A histidine, the middle one of the triad that gives the HIT family its name, lies in the site approached here, where strands meet a cluster of loops. The target is a HIT domain-containing protein from Actinomycetes, and the design is a 76-residue minibinder.

Target: MIREDAARWVTRGPVVSAFVPLDPLAPGHTLVVPTSHWTDIFDAPPQVLAQAMTLVQLLAEKMRSELKAGGVNILSASGPGSEQSVPHLHFHVVPRWSDDAFTTWPAHQSRHRFVGDPVTQLANAMAAIDTT

Starting binder: MRRYRLWIPTNRRKGEYEEYDIEEDNLERLLEKVRRAEGGALLVDEDGELVFMAETRDSAIEAVRRFLEEVERERR

Folding the sequences together gives this model.
Amino acid sequence: MIREDAARWVTRGPVVSAFVPLDPLAPGHTLVVPTSHWTDIFDAPPQVLAQAMTLVQLLAEKMRSELKAGGVNILSASGPGSEQSVPHLHFHVVPRWSDDAFTTWPAHQSRHRFVGDPVTQLANAMAAIDTT
Amino acid sequence: MRRYRLWIPTNRRKGEYEEYDIEEDNLERLLEKVRRAEGGALLVDEDGELVFMAETRDSAIEAVRRFLEEVERERR
């Protein structure tokens, strides 16, 4: 049966929108997306990212108050190797309850080997941005 | 005639997708492409606005069906 699915959209806006995926991970699982097409975190304008995160925050607060979630996971995948499902930036906002038997984190760490000190390398790169 | 851009993932780990341009009078091709996909789908209209995104084949099929019903309602 095909429903009149106005409920699929949680909110629609000119810059960011939110809707419920057809295969939700949990009751109330919501996707926050740019209304216009941007592939991932690397090509989306900073202003779009800021508005998306503001909507994510609001949704998470409502999940606590309206759905009585104890916590919220916020997840997104960008770029090759991340298992991005489709090439449109989206943030999963997933409400959590203590009895939900749901596991967020993988059982083992990344097998990627990095030669050197990745944290120092990142810190140096960030410091270089600050001096320009 | 309105046009749409459809993306179908072909390898999620490598970030590879197939891309199709689909005209409004040929929308039956959406279901054809989505049913053959291994995963989800993304549809964007000619103005660059998101029409739907779905992360699995089953949800993409349903998204196409809802989109086609919406188009049919608007043509009344």
């Amino acid at each position: 049966m095909i429903r009149e699915d106005a409920a699929r959209w949680v909110t629609r806006g000119p810059v960011v929108s939110a809707f419920v995926p057809l295969d939700p991970l949990a009751p109330g699982h919501t996707l926050v997306v740019p209304t216009s097409h941007w592939t991932d975190i690397f090509d989306a304008p900073p202003q779009v990212l800021a508005q998306a995160m503001t909507l994510v925050q609001l949704l998470a607060e409502k999940m606590r108050s309206e759905l009585k979630a104890g916590g919220v996971n916020i997840l997104s995948a960008s770029g090759p190797g991340s298992e991005q499902s489709v090439p449109h930036l989206h943030f999963h906002v997933v409400p959590r309850w203590s009895d939900d038997a749901f596991t967020t984190w993988p059982a083992h760490q990344s097998r990627h080997r990095f030669v050197g000190d990745p944290v120092t390398q990142l810190a140096n790169a960030m410091a270089a941005i600050d001096t320009t | 005639m309105r046009r749409y851009r459809l993306w179908i993932p072909t390898n999620r780990r490598k970030g590879e997708y197939e891309e199709y341009d689909i005209e409004e009078d040929n929308l039956e091709r959406l279901l054809e492409k989505v049913r053959r996909a291994e995963g989800g789908a993304l549809l964007v209209d000619e103005d660059g606005e998101l029409v739907f995104m779905a992360e699995t084949r089953d949800s993409a099929i349903e998204a196409v069906r809802r989109f086609l019903e919406e188009v049919e309602r608007e043509r009344r």

All structures and changes in binding are computed predictions, with nothing measured at the bench. Each mutant is made from and compared with the incumbent, the best design so far, and its mutations are kept only if it takes over. Residues belong to the binder unless marked as the target's.

## Mutant 1

Q: What happens when Val44, in strand 3, changes to Glu and Ser59, in helix 2, to Tyr?

A: The calculation strongly disfavors the pair. Val44 rests against target His37 and Ser59 against target Leu22, but the mutant cannot be placed reliably. A charge replacing a nonpolar contact, or a large ring replacing a small side chain, could each be responsible.

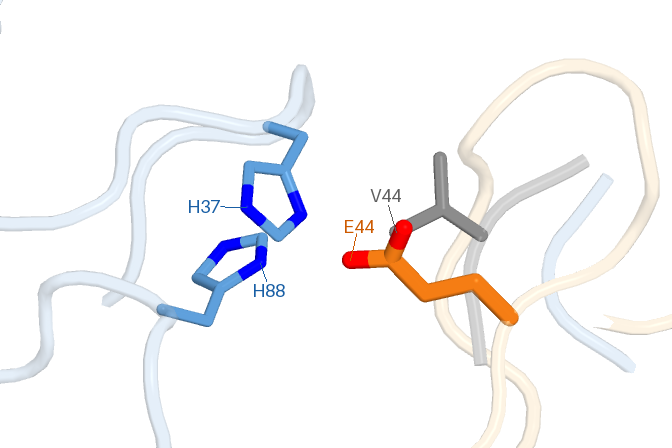
Val44 to Glu, with the old side chain gray, the new one orange, and target His37 and His88 blue. These views use one predicted model apiece and draw its polar contacts as dashes; the text goes by what most predictions agree on, which may be fewer bonds.

## Mutant 2

Q: How does Arg12 to Glu, in a loop, fare with Ala63 to Leu in helix 2?

A: It is predicted to be advantageous, and both mutations enter the incumbent. Leu63 packs against target Leu22, which alanine hardly reaches. Glu12 stays on target Ser85 but loses arginine's hydrogen bond and packing with target Glu83. The fuller hydrophobic contact plausibly outweighs that loss, though neither mutation is tested alone.

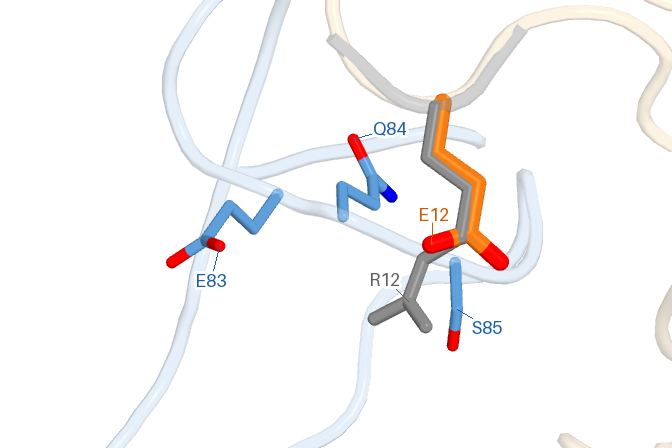
Arg12 to Glu beside target Glu83, Gln84 and Ser85.

## Mutant 3

Q: What follows from two loop mutations, Arg13 to Thr and Leu50 to Asp?

A: A weaker binder is expected. Two backbone hydrogen bonds disappear, from Arg13 to target Gly81 and from Leu50 to target Thr35. Asp50 also leaves target His88 for target Trp9. A carboxylate probably suits leucine's niche poorly, but either loop may contribute.

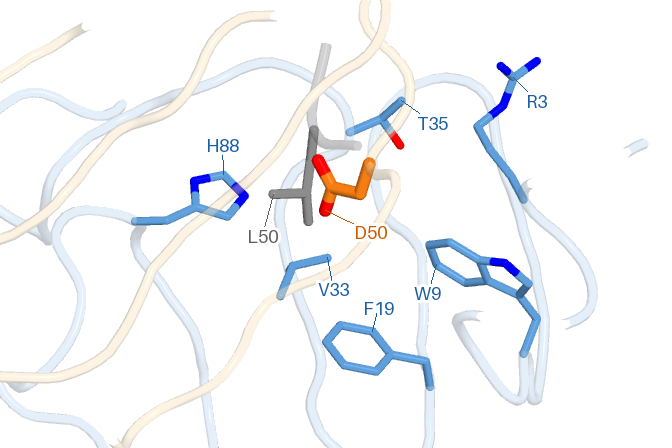
Leu50 to Asp among target Trp9, Val33, Thr35 and His88.

## Mutant 4

Q: Suppose loop residue Gly48 changes to His, while helix 2 takes Ser59 to Gly and Phe67 to Val. What results?

A: The trio is predicted to be very damaging. His48 preserves the backbone hydrogen bond to target His37, and Val67 finds target Ile2. However, Gly59 only grazes target Leu22, Trp7 leaves target Pro87, and Val44 leaves target His37. Glycine and valine both form helices poorly, so a less stable helix 2 is one possible cause.

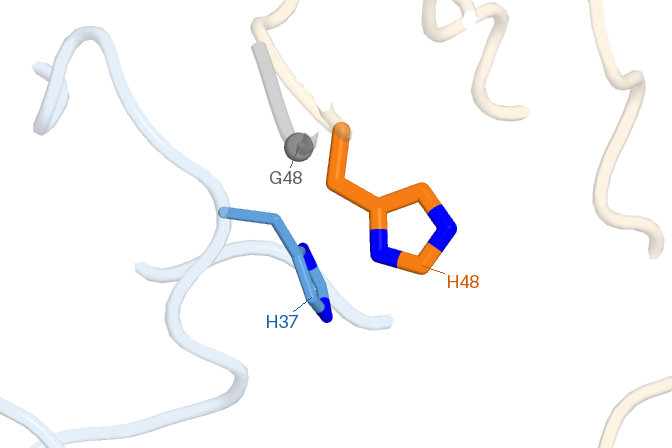
Gly48 to His next to target His37.

## Mutant 5

Q: What does the loop mutation Leu50 to Pro do alone?

A: It is disfavored by the calculation. Pro50 touches target Thr35 but loses the backbone hydrogen bond to it, along with the packing on target His88. Proline has no amide hydrogen to donate. Aspartate has one and also loses the bond, which suggests that leucine's side chain helps seat this backbone.

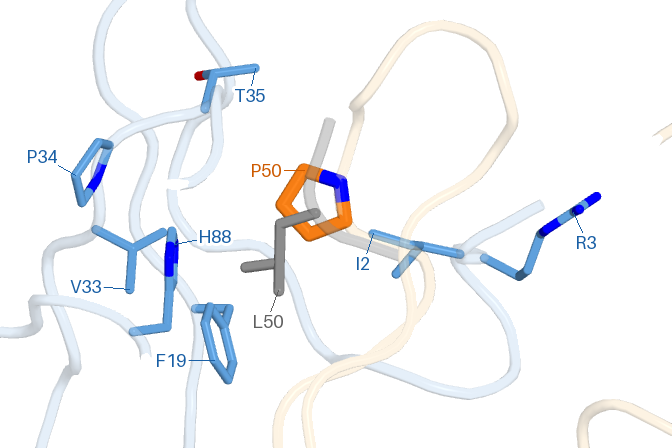
Leu50 to Pro with target Val33, Pro34, Thr35 and His88.

## Mutant 6

Q: How do Glu49 to Gln in a loop, Met53 to His in strand 4 and Glu70 to Gly in helix 2 combine?

A: The mutant is expected to be a much weaker binder. In the incumbent, Met53 nestles among target Phe19, Val86, His88 and His90, while Glu70 hydrogen-bonds to the backbone of target Glu4 and Asp5. Glu49 makes only glancing contacts. No dependable complex emerges for the mutant, so the changes at 53 and 70 are merely the likelier suspects.

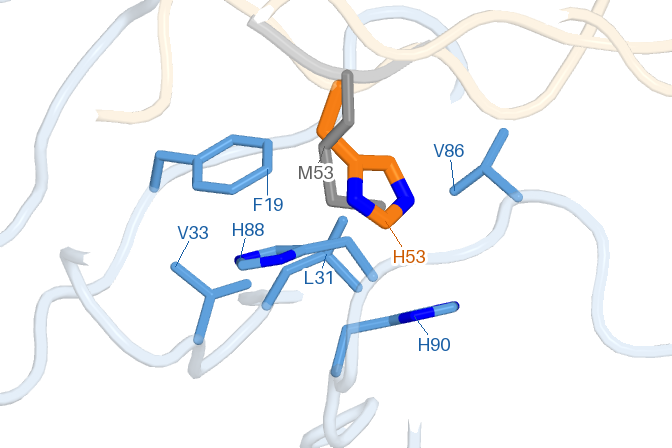
Met53 to His amid target Phe19, Val86, His88 and His90.

## Mutant 7

Q: What is the effect of Leu42 to Ala in strand 3 with Leu63 to Ala in helix 2?

A: Trimming both is predicted to be damaging. Ala42 keeps target His88 but loses target Pro87, and Ala63 scarcely reaches target Leu22. Hydrophobic reach appears to matter at one or both positions, and new backbone hydrogen bonds from Gly40 and Glu55 to target Ser85 do not compensate.

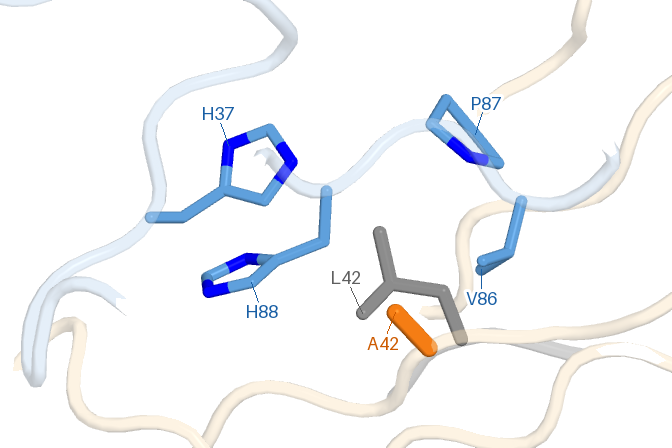
Leu42 to Ala facing target His37, Val86, Pro87 and His88.

## Mutant 8

Q: What comes of Tyr4 to Val in strand 1, plus Ser59 to Ile and Leu63 to Ile in helix 2?

A: The set is heavily disfavored by the calculation. Ile59 still meets target Leu22, but the binder shifts and Ile63 lands on target Ile2. Trp7 parts from target Pro87, and Arg13 loses its bond to target Gly81. Two beta-branched residues a turn apart may fit this helix face badly, although Val4 could share the blame.

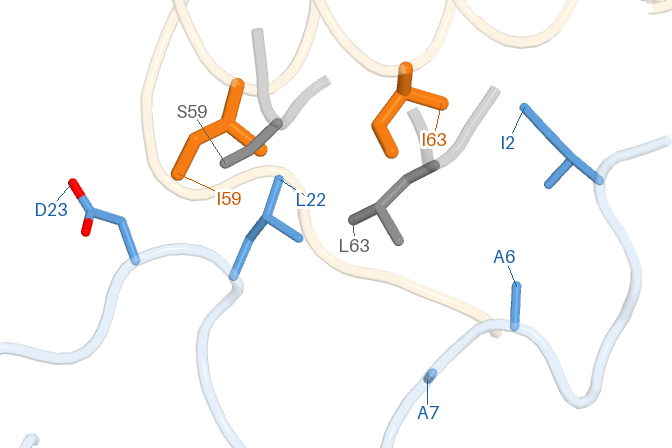
Ser59 to Ile and Leu63 to Ile near target Ile2, Ala6 and Leu22.

## Mutant 9

Q: What if Tyr4 to Val and Met53 to His are paired without their earlier companions?

A: Severe damage is predicted. Tyr4 has no lasting target contact, whereas Met53 fills the pocket beside target Phe19, and the mutant finds no convincing binding position. Both His53 mutants fail this way, suggesting that a rigid polar ring cannot replace flexible, nonpolar methionine. An effect of Val4 on the fold remains possible.

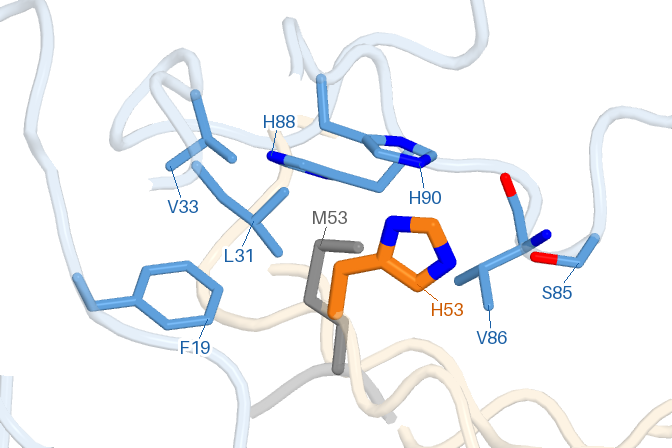
Met53 to His, laid onto the earlier design's pose, with target Phe19, Val86, His88 and His90.

## Mutant 10

Q: How does the design respond to Tyr17 to Ile in strand 2 and Glu74 to Ile in helix 2?

A: It is expected to bind more weakly. Tyr17 spans target Val86 and Pro87, while Ile17 holds only the proline. Position 74 makes no steady contact in either form. Losing the broad ring may loosen the neighborhood, since Leu42 also leaves target Pro87. A new salt bridge from Asp45 to target Arg3 does not rescue the mutant.

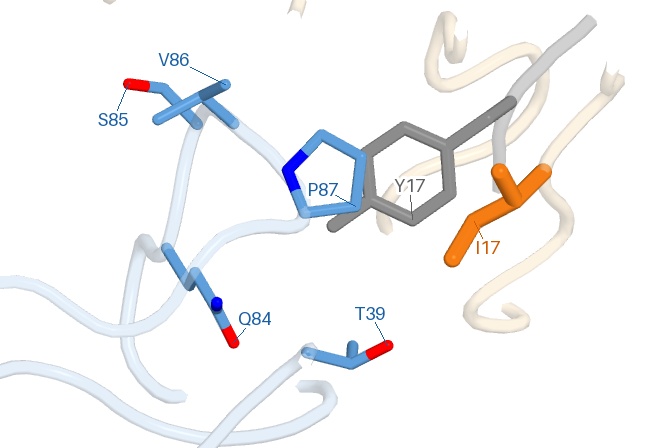
Tyr17 to Ile by target Thr39, Val86 and Pro87.

## Mutant 11

Q: Where do Pro9 to Asn in strand 1, Lys14 to Tyr in a loop and Arg73 to His in helix 2 lead?

A: They are predicted to be tolerated, with no clear gain, so the incumbent stays. Asn9 adds a hydrogen bond to the backbone of target Ser85. Meanwhile, Arg73's salt bridge with target Asp5 goes, as does Lys14's faint touch on target Pro80. These changes may cancel, or each may matter little.

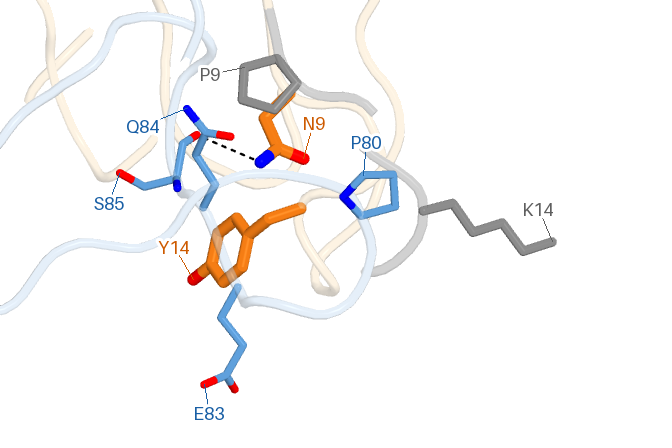
Pro9 to Asn and Lys14 to Tyr alongside target Pro80, Glu83, Gln84 and Ser85.

## Mutant 12

Q: What does Phe52 to Gln, in strand 4, bring about?

A: A far weaker binder is expected. Phe52 only brushes target Ala6, yet the mutant has no reliable placement, so the contacts do not explain the result. The ring may support the binder's own fold, and with it neighboring Met53.

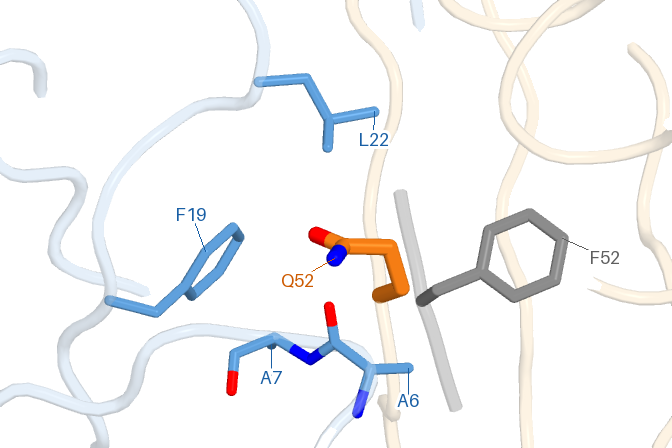
Phe52 to Gln near target Ala6, Ala7, Phe19 and Leu22.

## Mutant 13

Q: How does Pro9 to Met, in strand 1, turn out?

A: The calculation favors it, and Met9 joins the incumbent. Where proline just skims target Ser85, methionine lies along target Ser85, Val86 and Pro87. Gly40 gains a backbone hydrogen bond to target Ser85, although Val44 and Gly48 let go of target His37. The Gly40 bond also appears in disfavored mutants, so the long side chain's coverage of the loop is the likelier explanation.

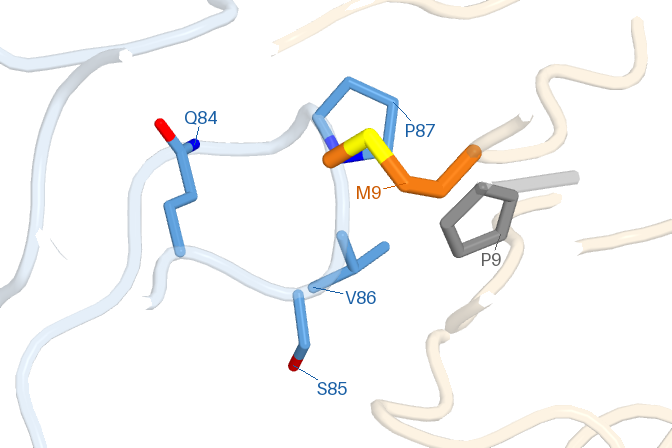
Pro9 to Met with target Gln84, Ser85, Val86 and Pro87.

## Mutant 14

Q: What is the outcome of Ala54 to Tyr in strand 4?

A: It is predicted to be highly damaging. Alanine is only just in touch with target Val86, while tyrosine packs against target Pro21 and Leu22, and Glu55 regains a hydrogen bond to target Ser85. These gains leave the result unexplained. Perhaps accommodating the ring strains the binder or its fit.

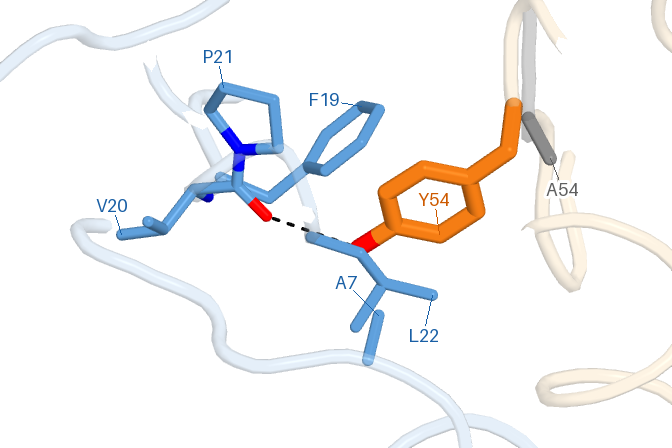
Ala54 to Tyr beside target Phe19, Pro21 and Leu22.

## Mutant 15

Q: What about Arg73 to Lys in helix 2?

A: The calculation is indifferent, and the mutation is not kept. In this incumbent, neither side chain engages the target consistently. Both are long and positive, so the swap presumably disturbs little.

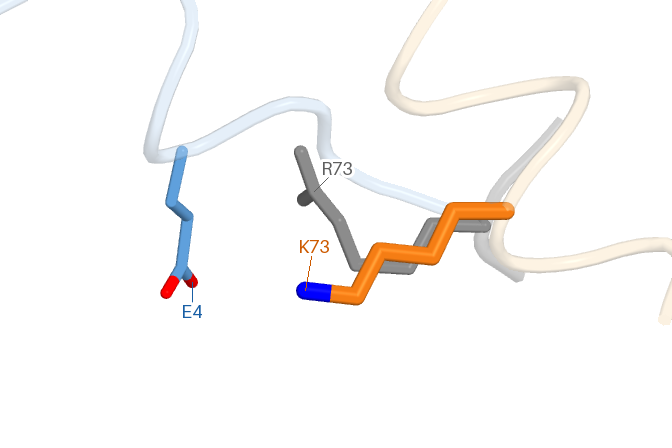
Arg73 to Lys with target Glu4.

## Mutant 16

Q: How is Glu70 to Asp, in the same helix, received?

A: It is predicted to be tolerated without benefit, so Glu70 remains. Glutamate presses against target Asp5, putting like charges close together, while the shorter aspartate merely grazes target Glu4. Lost packing and relieved repulsion may balance.

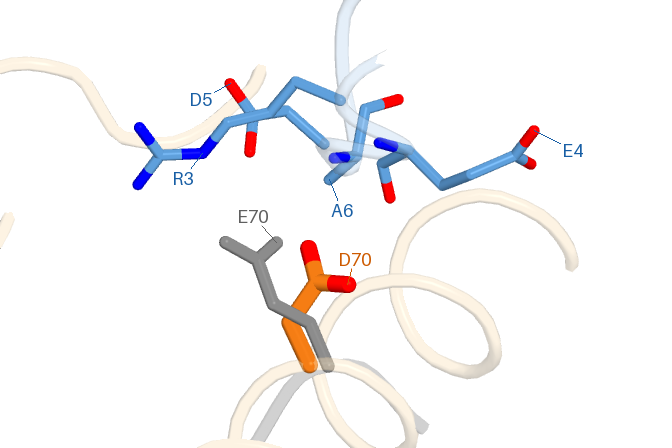
Glu70 to Asp opposite target Arg3, Glu4 and Asp5.

## Mutant 17

Q: What results from Trp7 to Leu and Ile8 to Val in strand 1, with Gly39 to Ser in strand 3?

A: The mutant is expected to be a stronger binder and becomes the incumbent. Leu7 retains tryptophan's contacts with target His37 and Pro87, and position 8 has no steady contact before or after. Ser39 packs against target Ser85 and hydrogen-bonds to its backbone, where glycine hardly made contact. Glu12 also gains target Glu83 and Gln84, and Val44 returns to target His37. The small polar serine is a plausible contributor, but its effect is not isolated.

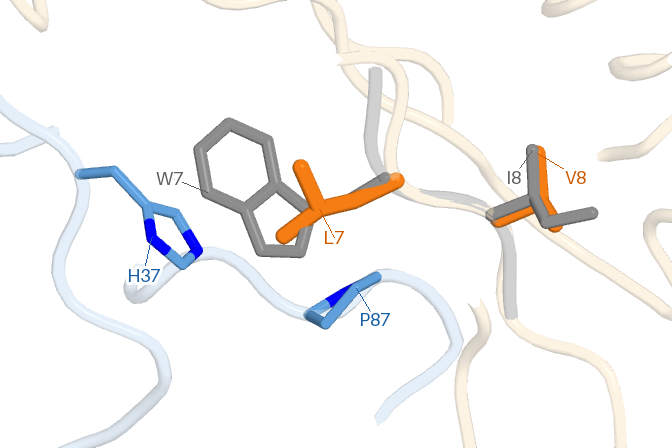
Trp7 to Leu and Ile8 to Val near target His37 and Pro87.

## Mutant 18

Q: What do Ser39 to His and Leu42 to Thr in strand 3 do together with Glu70 to His in helix 2?

A: They are disfavored by the calculation. His39 stays against target Ser85 but loses the hydrogen bond. Thr42 keeps target Val86, Pro87 and His88, yet both it and Leu7 lose target His37. These losses seem to outweigh a new hydrogen bond from His70 to target Asp5.

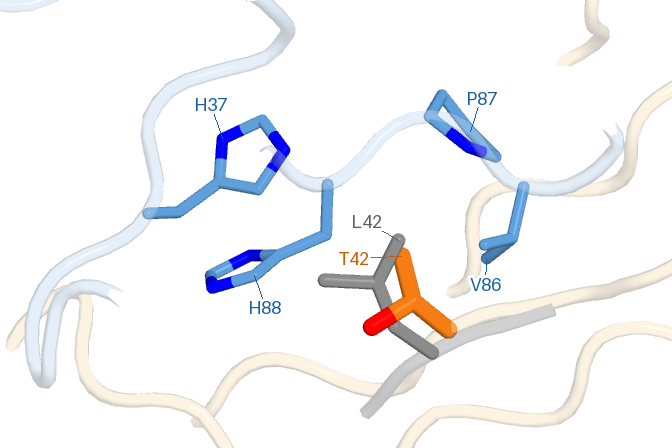
Leu42 to Thr among target His37, Val86, Pro87 and His88.

## What the target wants

The best design overall is mutant 17, predicted to be a far stronger binder than the start, with a confidently modelled interface. It carries Trp7 to Leu, Ile8 to Val, Pro9 to Met, Arg12 to Glu, Gly39 to Ser and Ala63 to Leu.

Final binder: MRRYRLLVMTNERKGEYEEYDIEEDNLERLLEKVRRAESGALLVDEDGELVFMAETRDSAIELVRRFLEEVERERR

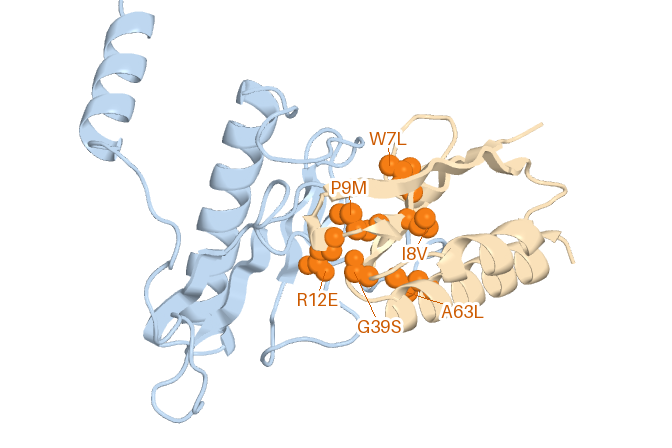
The whole final complex, with the target pale blue, the binder pale orange, and side chains that differ from the start as orange spheres.

The predictions favor nonpolar coverage of target His37 and the target loop from Ser85 to His88, supplied by Leu7, Met9, Tyr17, Leu42 and Val44. The long, flexible side chain at position 9 is the only gain traced to a single mutation. They also favor methionine at 53, in the pocket formed by target Phe19, Val86, His88 and His90, and leucine at 50. Facing target Leu22, the preferred designs pair a small serine at 59 with leucine at 63.

Hydrogen bonds frame this packing. Ser39 and Gly40 hold the backbone of target Ser85, and Glu55 reaches target His90 and His92. The backbones of Arg13, Gly48 and Leu50 pair with target Gly81, His37 and Thr35, respectively. Positions 70 and 73 accept conservative swaps.

The calculations argue directly against proline at 50, glutamine at 52 and tyrosine at 54, even though the original residues at 52 and 54 hardly meet the target. Less certainly, because the evidence comes from combined mutations, they argue against acids at 44 or 50, histidine at 53, replacing Ser59, and shortening Leu42 or Leu63.